Interviewer: A histidine on a helix sits amid this site on the ArnR1-like winged helix-turn-helix domain-containing protein from Caldivirga. The target sequence is: MVRRRSRVEIIMEILEYLSEGCSKPTKMSMALNLAYDRLDQMLQQLRGNGLVTYDGDSFCITHKGLELLREYQRFRRLAKSLGIDL

The starting antibody Fv is: VH: EVQLVQSGAEVKKPGASVKVSCKASGYTFTSYYMHWVRQAPGQGLEWIGYIDPEDGFTTYRRKFQGRVTMTADTSTSTVYMELSSLRSEDTAVYYCARGEKSSPWLDYWGQGTLVTVSS VL: DVQVTQSPSSLSASVGDRVTITCRSSQSLSDSNGKDYLSWYLHKPGKAPQLLIYEASNRASGVPDRFSGSGSGTDFTLTISSLQPEDFATYYCQQELVYPYTFGQGTKVEIK

This is the structural model for those sequences.
């Protein structure tokens, strides 16, 4: 049975993908295995919160977006070190 | 006072790898990101990526993904950048530069390391 | 990627001149709090680049007050009010709102 990704996990995958460079939604949909409409909804939420920007063609991660990703990664490392499987 | 001292110039052939070091002093090494920026002859500055020395997290500009590796040695306060599969267009001066984790600008830079890739 | 474009690419000036350099971004560099994520650097061959201005208008520590930054959104200006001999260099703007960080192509300020 394939484990379903949580909303938080998907958000962090989006931010991690964009941490490597700006990208068009169609490329992201394919790379992250997400339906385009779901991806677009999440991207609009991230943009509204200042975690990504959009220039009419591509999305880019902001400094705030990258800092959120870093805090998430820190949390996951700490949880793993304490024996909590995320 | 903050200092970033880089290793000396390198001459490499196409297809080889180069590893540049950047030794930090005058601040808490793990409290800051270390960025790498390069400048090809006659060109402007190009950001490569950064490493967080605290936990080794890296972010690379997509064009360098797969060819660049950054590492940090906290015992010597030194960051390394390795660039593989070198091409003539990788000829450049490579800079390390410090950035606060909460602030995005690059406040202190190393002196630069010239890497020349030629047949 | 966000592009930043400087103007002019080069200029010739004399000691004592007022110099202005502009930087234009392909998208706004302002966040919801009105902070502008644009920095200016000075670079001389063989030397480390030096941060001059951060957040569009704040002088970095130790930078003389003849350097000032202004602008917001997509349009920014670096001004040197009275050019000194040590100011002949190449100047770069950099956006740091989004990754990857990107730099302008540079403006070379030469002695006339």
């Amino acid at each position: 049975m394939v484990r379903r990704r949580s909303r938080v996990e998907i958000i962090m995958e989006i931010l991690e993908y964009l941490s490597e460079g700006c990208s068009k939604p169609t490329k992201m949909s394919m790379a992250l295995n997400l339906a385009y409409d779901r991806l677009d909804q999440m991207l609009q939420q991230l943009r509204g919160n200042g975690l990504v920007t959009y220039d009419g063609d591509s999305f880019c991660i902001t400094h705030k977006g990258l800092e959120l990703l870093r805090e998430y990664q820190r949390f996951r490392r700490l949880a793993k070190s304490l024996g909590i499987d995320l | 006072e903050v200092q970033l001292v880089q290793s000396g110039a390198e001459v490499k052939k196409p297809g080889a790898s180069v590893k540049v070091s950047c030794k930090a002093s005058g601040y808490t090494f793990t409290s800051y990101y270390m960025h790498w920026v390069r400048q090809a002859p006659g060109q402007g500055l190009e950001w490569i990526g950064y490493i967080d020395p605290e936990d080794g997290f890296t972010t690379y500009r997509r064009k360098f993904q797969g060819r660049v590796t950054m590492t940090a040695d906290t015992s010597t306060s030194t960051v390394y950048m390795e660039l593989s599969s070198l091409r003539s267009e990788d000829t450049a001066v490579y800079y390390c530069a410090r950035g606060e984790k909460s602030s995005p600008w690059l406040d202190y830079w190393g002196q630069g390391t010239l890497v020349t890739v030629s047949s | 990627d966000v592009q930043v474009t400087q103007s002019p690419s080069s200029l010739s000036a004399s000691v004592g001149d007022r110099v202005t350099i502009t930087c234009r971004s392909s998208q706004s560099l302002s966040d919801s709090n009105g902070k502008d994520y644009l920095s200016w650097y000075l670079h001389k061959p063989g030397k480390a680049p030096q941060l001059l201005i951060y957040e569009a208008s704040n002088r970095a520590s130790g930078v003389p007050d003849r350097f000032s930054g202004s602008g917001s959104g997509t349009d920014f200006t670096l001004t040197i009010s009275s050019l000194q001999p040590e100011d002949f260099a190449t100047y770069y703007c950099q956006q740091e709102l989004v990754y990857p960080y990107t730099f302008g192509q540079g403006t070379k300020v030469e002695i006339k």

Designer: Every structure and binding outcome here is computed, and none is measured. H: and L: mark the antibody's heavy and light chains, each numbered sequentially; unprefixed residues are the target's.

Interviewer: L:Tyr99 pairs backbones with Ile61, packs against Ile61 and Leu66, and hydrogen-bonds to His63. What is your verdict on L:tyrosine 99 to valine?

Designer: Favourable; predicted binding rises, making this the current lead. Valine keeps both Ile61 contacts and L:Tyr101 now bonds to His63, though L:Val98 leaves Thr62. A smaller side chain may let the loop resettle.

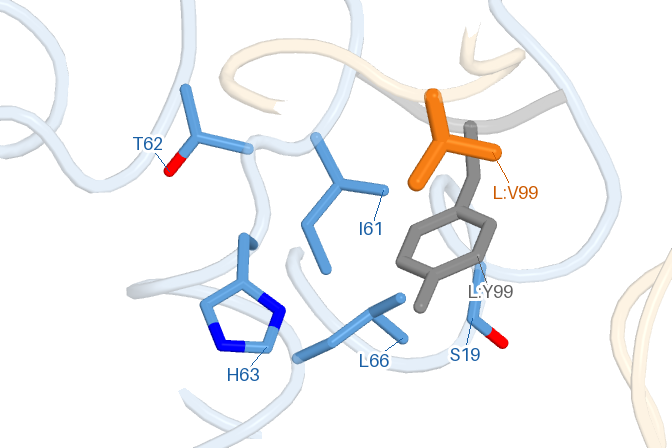
L:tyrosine 99 to valine, old side chain gray and new orange, with the target's Ile61, His63 and Leu66 in blue. Only one of the repeated predictions is pictured each time, with dashes for its possible hydrogen bonds; the text counts only contacts that most of the models share.

Interviewer: H:Lys101 lies near the similarly charged Arg74. How does H:lysine 101 to arginine compare with the current lead?

Designer: Predicted affinity matches closely, so lysine stays. Arginine rests against Arg74, but any repulsion presumably remains.

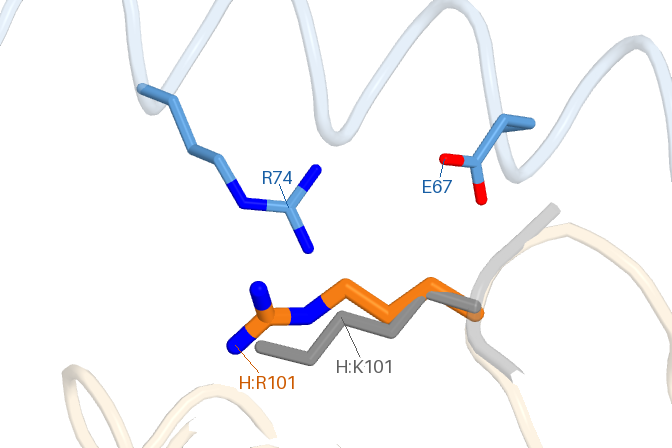
H:lysine 101 to arginine, with Glu67 and Arg74.

Interviewer: H:Ser102's backbone bonds to His63. Would H:serine 102 to tyrosine outcompete the lead?

Designer: Plausibly not; they are modelled as evenly matched, and serine stays. Tyrosine keeps that bond, meets Glu67 and hydrogen-bonds to Glu71 and Arg74, perhaps only repaying the cost of displacing water.

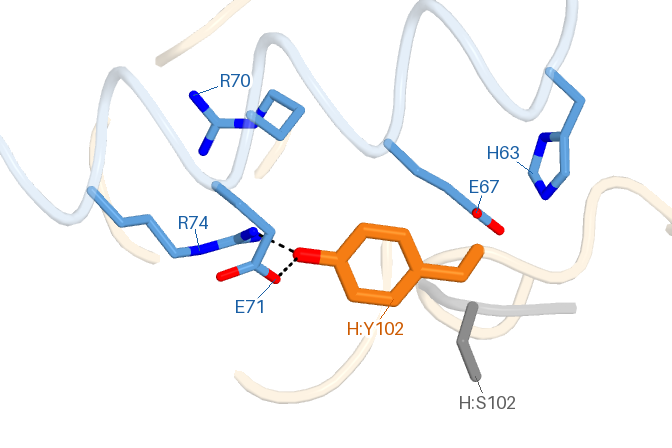
H:serine 102 to tyrosine, with Glu67, Glu71 and Arg74.

Interviewer: H:Asp52 forms salt bridges with Arg70 and Arg74, H:Asp55 with Arg70 and Arg77, and H:Phe57 lies against Leu66 and Arg70. Is binding better after H:aspartate 52 to valine, H:aspartate 55 to asparagine, H:phenylalanine 57 to alanine and H:serine 102 to leucine?

Designer: No, it is predicted to be far worse, with no reliable placement. Removing acids and a ring facing arginines probably hurts, though no mutation is isolated.

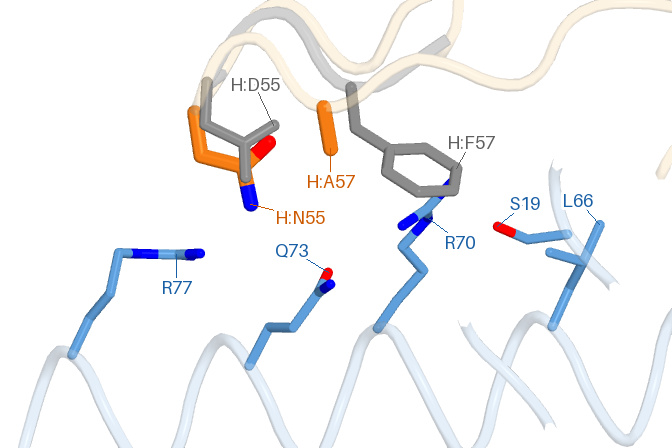
H:phenylalanine 57 to alanine and H:aspartate 55 to asparagine, with Leu66, Arg70 and Arg77.

Interviewer: H:Glu54 bridges to Arg74, and L:Leu97 pairs backbones with His63. Do H:glutamate 54 to leucine, H:lysine 101 to phenylalanine, H:serine 102 to leucine and L:leucine 97 to tyrosine make a weaker or stronger partner?

Designer: Weaker, the prediction suggests. H:Phe101 meets Glu71, H:Leu102 meets Glu67 and L:Tyr97 meets Thr62, but that salt bridge and H:Ser102's bond vanish. Greasy side chains may suit this charged helix poorly.

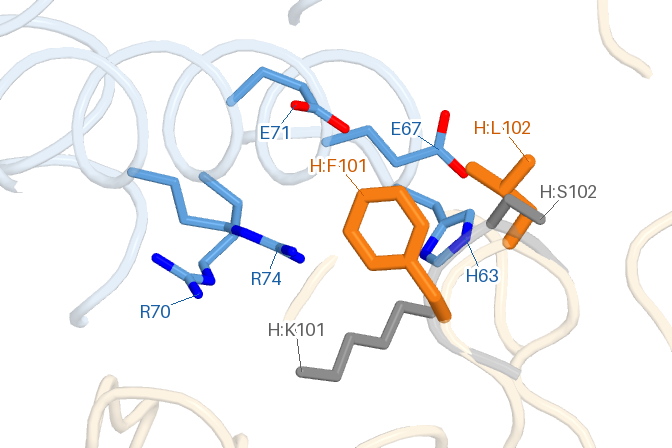
H:lysine 101 to phenylalanine and H:serine 102 to leucine, with Glu67 and Glu71.

Interviewer: L:Tyr37 grazes His63 and Lys64. Your verdict on L:tyrosine 37 to phenylalanine?

Designer: Neutral; computed binding is flat, and tyrosine stays. Phenylalanine makes no lasting contact, so the hydroxyl seems dispensable.

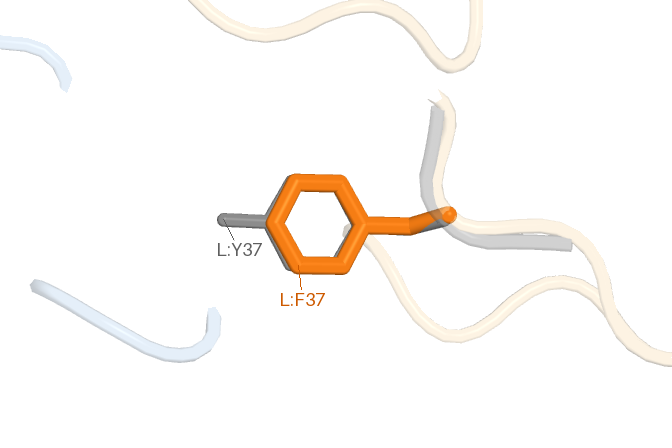
L:tyrosine 37 to phenylalanine, the old binder laid onto the new pose, with no target residue close enough to draw.

Interviewer: Would L:leucine 97 to tyrosine alone, at that backbone link to His63, outcompete the lead?

Designer: Yes, it is predicted to, and it carries forward. Tyrosine keeps the link and reaches Thr62, probably adding useful packing. That points to the heavy-chain mutations behind the earlier combination's loss.

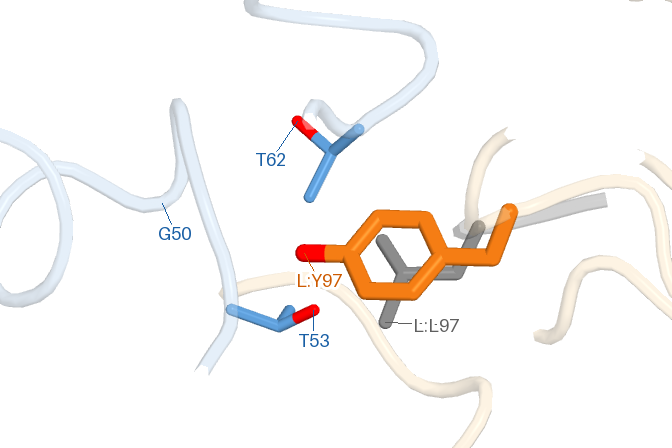
L:leucine 97 to tyrosine, with Gly50, Thr53 and Thr62.

Interviewer: L:Val99 now touches Ile61 and Leu66. How does L:valine 99 to arginine compare?

Designer: Its predicted affinity falls far short. Arginine keeps the Ile61 backbone bond and Leu66 contact, and bonds to Ser19's backbone, but stops packing against Ile61, while H:Phe57 loses Leu69. This hydrophobic patch probably tolerates charge badly.

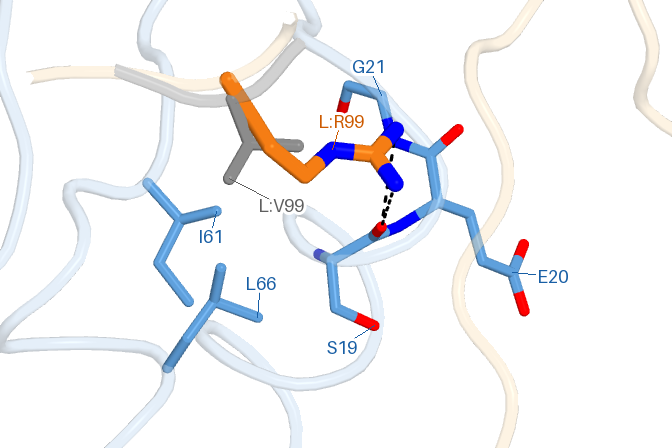
L:valine 99 to arginine, with Ser19, Ile61 and Leu66.

Interviewer: The next step revisits the arginine-facing loop and L:Pro100, which brushes Cys22. Is binding better after H:aspartate 52 to serine, H:aspartate 55 to arginine, H:phenylalanine 57 to leucine and L:proline 100 to leucine?

Designer: No, it is computed as much worse, and the docking becomes uncertain. Lost acids and added positive charge could explain it, but the mutations cannot be separated.

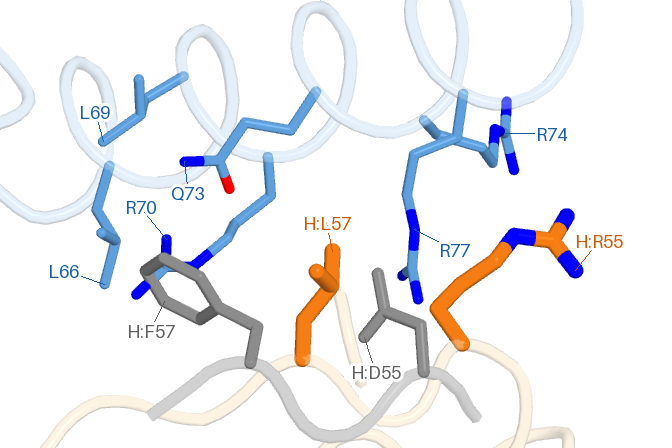
H:phenylalanine 57 to leucine and H:aspartate 55 to arginine, with Arg70, Arg74 and Arg77.

Interviewer: H:Pro104 rests on His63, L:Ser32 skims Lys64, L:Glu96 skims His63, and L:Val99 holds Ile61 and Leu66. Weaker or stronger with H:proline 104 to threonine, L:serine 32 to asparagine, L:glutamate 96 to aspartate and L:valine 99 to tyrosine?

Designer: Stronger, by prediction; all four enter the lead. L:Tyr99 spans Ile61, Thr62, His63 and Leu66 and bonds to His63. H:Thr104 stays on His63, while the other two hardly engage. H:Asp55 replaces H:Glu54 in bridging Arg74, H:Thr59 gains Ser19 and H:Arg62 gains Tyr17. No single mutation earns the credit, especially as valine beat tyrosine earlier.

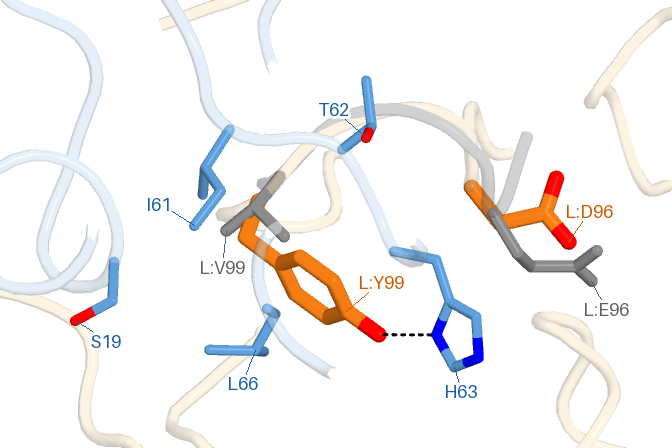
L:valine 99 to tyrosine and L:glutamate 96 to aspartate, with Ile61, Thr62, His63 and Leu66.

Interviewer: H:Lys101's backbone now bonds to His63. Your verdict on H:lysine 101 to isoleucine?

Designer: Unfavourable; expected binding drops. Isoleucine loses that bond and only grazes Glu67. Its branched, nonpolar side chain may fit these polar surroundings poorly.

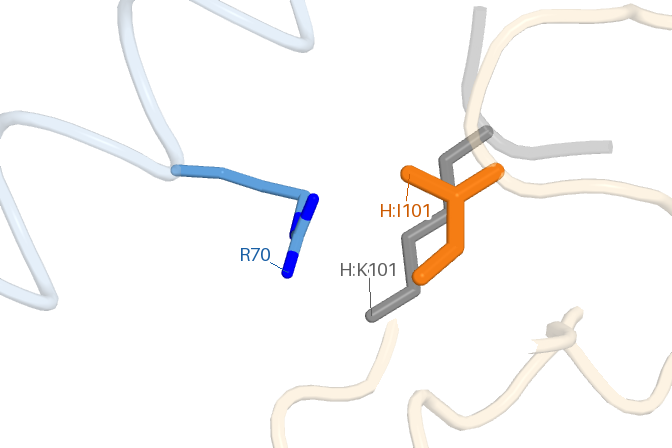
H:lysine 101 to isoleucine, with Arg70.

Interviewer: H:Thr59 touches Ser19 and hydrogen-bonds to Arg70. How does H:threonine 59 to glutamine compare?

Designer: It falls far below the lead in predicted affinity. Glutamine bonds to Ser19 and reaches Leu66 but releases Arg70, while framework contacts with Glu20 and Cys22 are lost. The extra length may shift the interface.

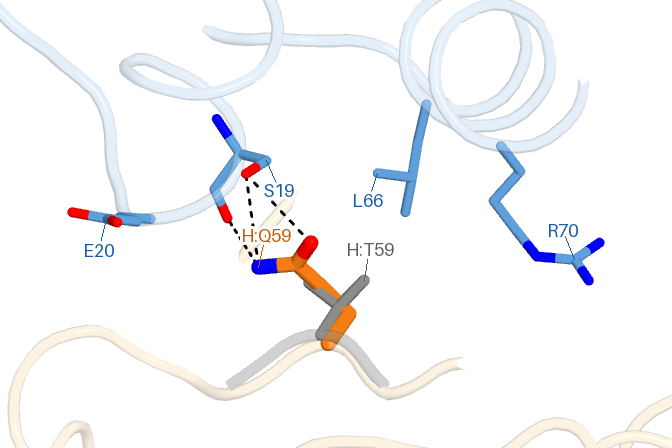
H:threonine 59 to glutamine, with Ser19, Leu66 and Arg70.

Interviewer: H:Phe57 lies against Arg70, Gln73, Arg74 and Arg77. Would H:phenylalanine 57 to lysine outcompete the lead?

Designer: No, it is expected to lose heavily. Lysine retains only Gln73. An aromatic ring can stack with arginines, whereas lysine probably repels them.

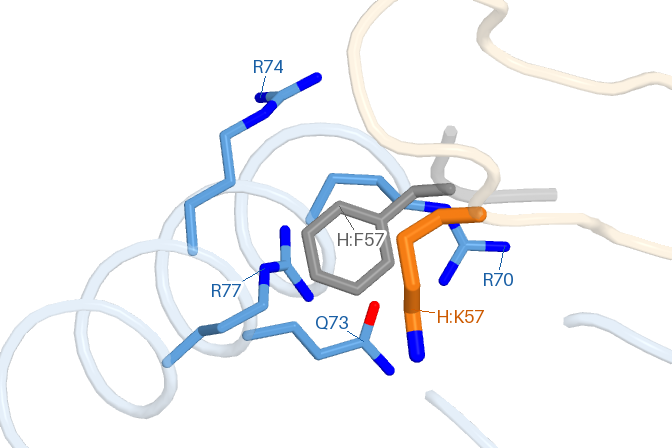
H:phenylalanine 57 to lysine, with Arg70, Gln73, Arg74 and Arg77.

Interviewer: Back at the His63 backbone contact, is binding better after H:lysine 101 to tyrosine?

Designer: No, it is modelled as far worse. That bond survives, so it cannot be the whole story. H:Arg62's salt bridge and H:Gln65's packing with Glu20 disappear, as does L:Asp1's bond to Cys22. Perhaps the ring tilts the antibody.

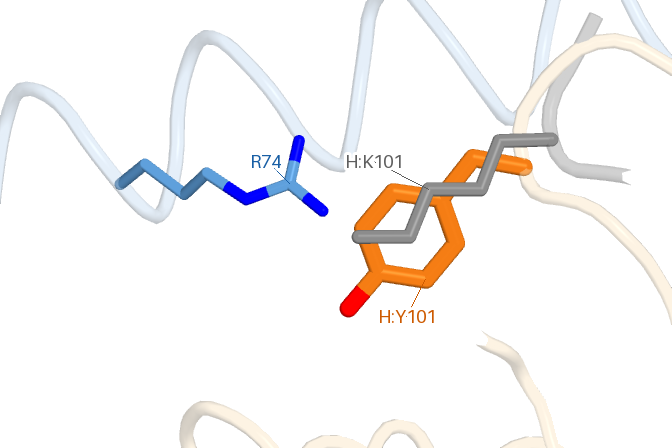
H:lysine 101 to tyrosine, with Arg74.

Interviewer: H:Tyr33 bonds to Glu67, H:Phe57 covers the arginines, H:Ser103 brushes His63, and L:Val98 nestles among Thr53, Cys60, Ile61 and Thr62. Weaker or stronger with H:tyrosine 33 to histidine, H:phenylalanine 57 to histidine, H:serine 103 to glycine and L:valine 98 to tryptophan?

Designer: Much weaker in prediction, with no dependable arrangement. Tryptophan may crowd the strand, though any of the four could contribute.

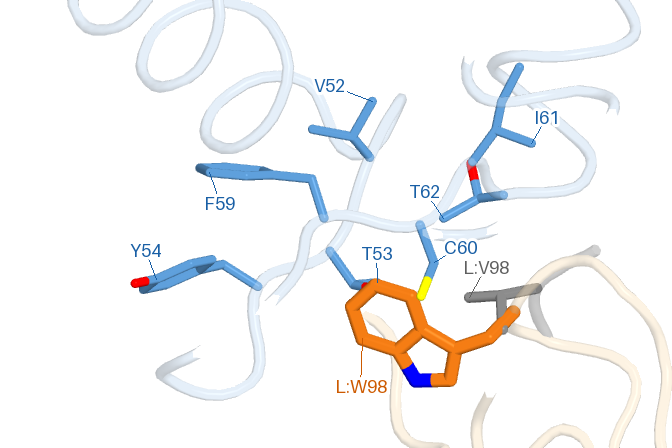
L:valine 98 to tryptophan, the variant laid onto the earlier pose, with Thr53, Cys60, Ile61 and Thr62.

Interviewer: L:Tyr99 covers Ile61 through His63, plus Leu66. Your verdict on L:tyrosine 99 to aspartate?

Designer: Strongly unfavourable; computed binding plunges, and no clear docking emerges. Burying a short acid against hydrophobic residues is probably costly.

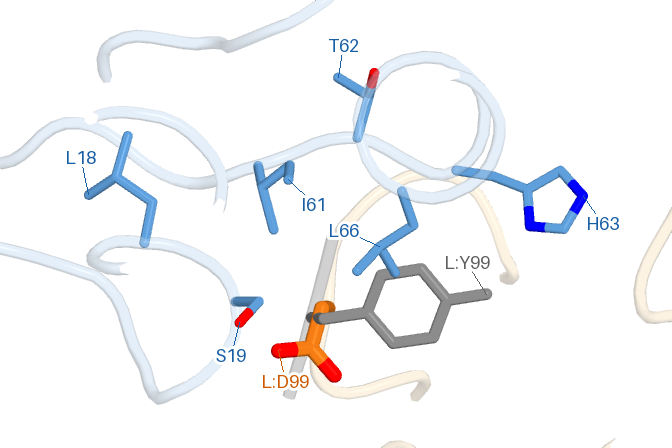
L:tyrosine 99 to aspartate, with Ile61, His63 and Leu66.

Interviewer: From those same contacts, how does L:tyrosine 99 to arginine compare?

Designer: It is predicted to fall far short. Arginine keeps Ile61 and Leu66 but loses Thr62 and His63, and H:Lys101 also releases His63. Neither charge seems to suit this position.

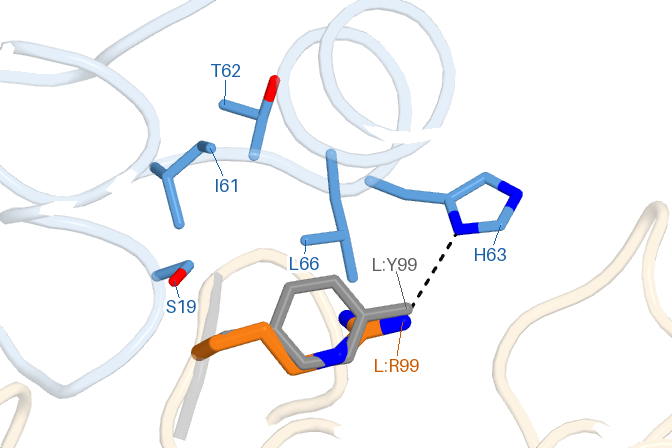
L:tyrosine 99 to arginine, with Ile61, Thr62, His63 and Leu66.

Interviewer: Which design comes out best?

Designer: The one carrying H:Thr104, L:Asn32, L:Asp96 and L:Tyr97, with L:Tyr99 restored. Its predicted binding is far better than the start's, with moderate confidence in the interface. Its sequence is: VH: EVQLVQSGAEVKKPGASVKVSCKASGYTFTSYYMHWVRQAPGQGLEWIGYIDPEDGFTTYRRKFQGRVTMTADTSTSTVYMELSSLRSEDTAVYYCARGEKSSTWLDYWGQGTLVTVSS VL: DVQVTQSPSSLSASVGDRVTITCRSSQSLSDNNGKDYLSWYLHKPGKAPQLLIYEASNRASGVPDRFSGSGSGTDFTLTISSLQPEDFATYYCQQDYVYPYTFGQGTKVEIK

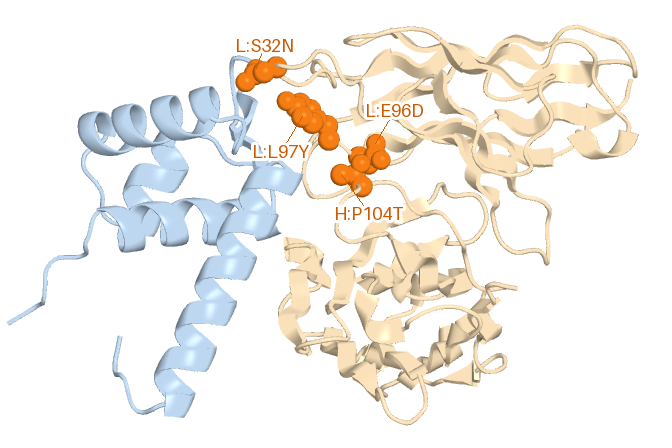
The final complex, target pale blue and binder pale orange, with side chains that differ from the start as orange spheres.

Interviewer: What does this target want from a binder?

Designer: The predictions favour a light-chain loop lying along the strand leading to His63: tyrosine at L:97 reaching Thr62, probably a compact L:Val98, and uncharged tyrosine or valine, depending on context, at L:99 against Ile61. Facing Arg70, Arg74 and Arg77, they favour H:Phe57 and, judging from combined mutations, acids at H:52 and H:55. They also favour a short H:Thr59 and flexible lysine or arginine at H:101. They argue against charge at L:99, lysine at H:57, glutamine at H:59, and branched or aromatic residues at H:101, even where these add contacts.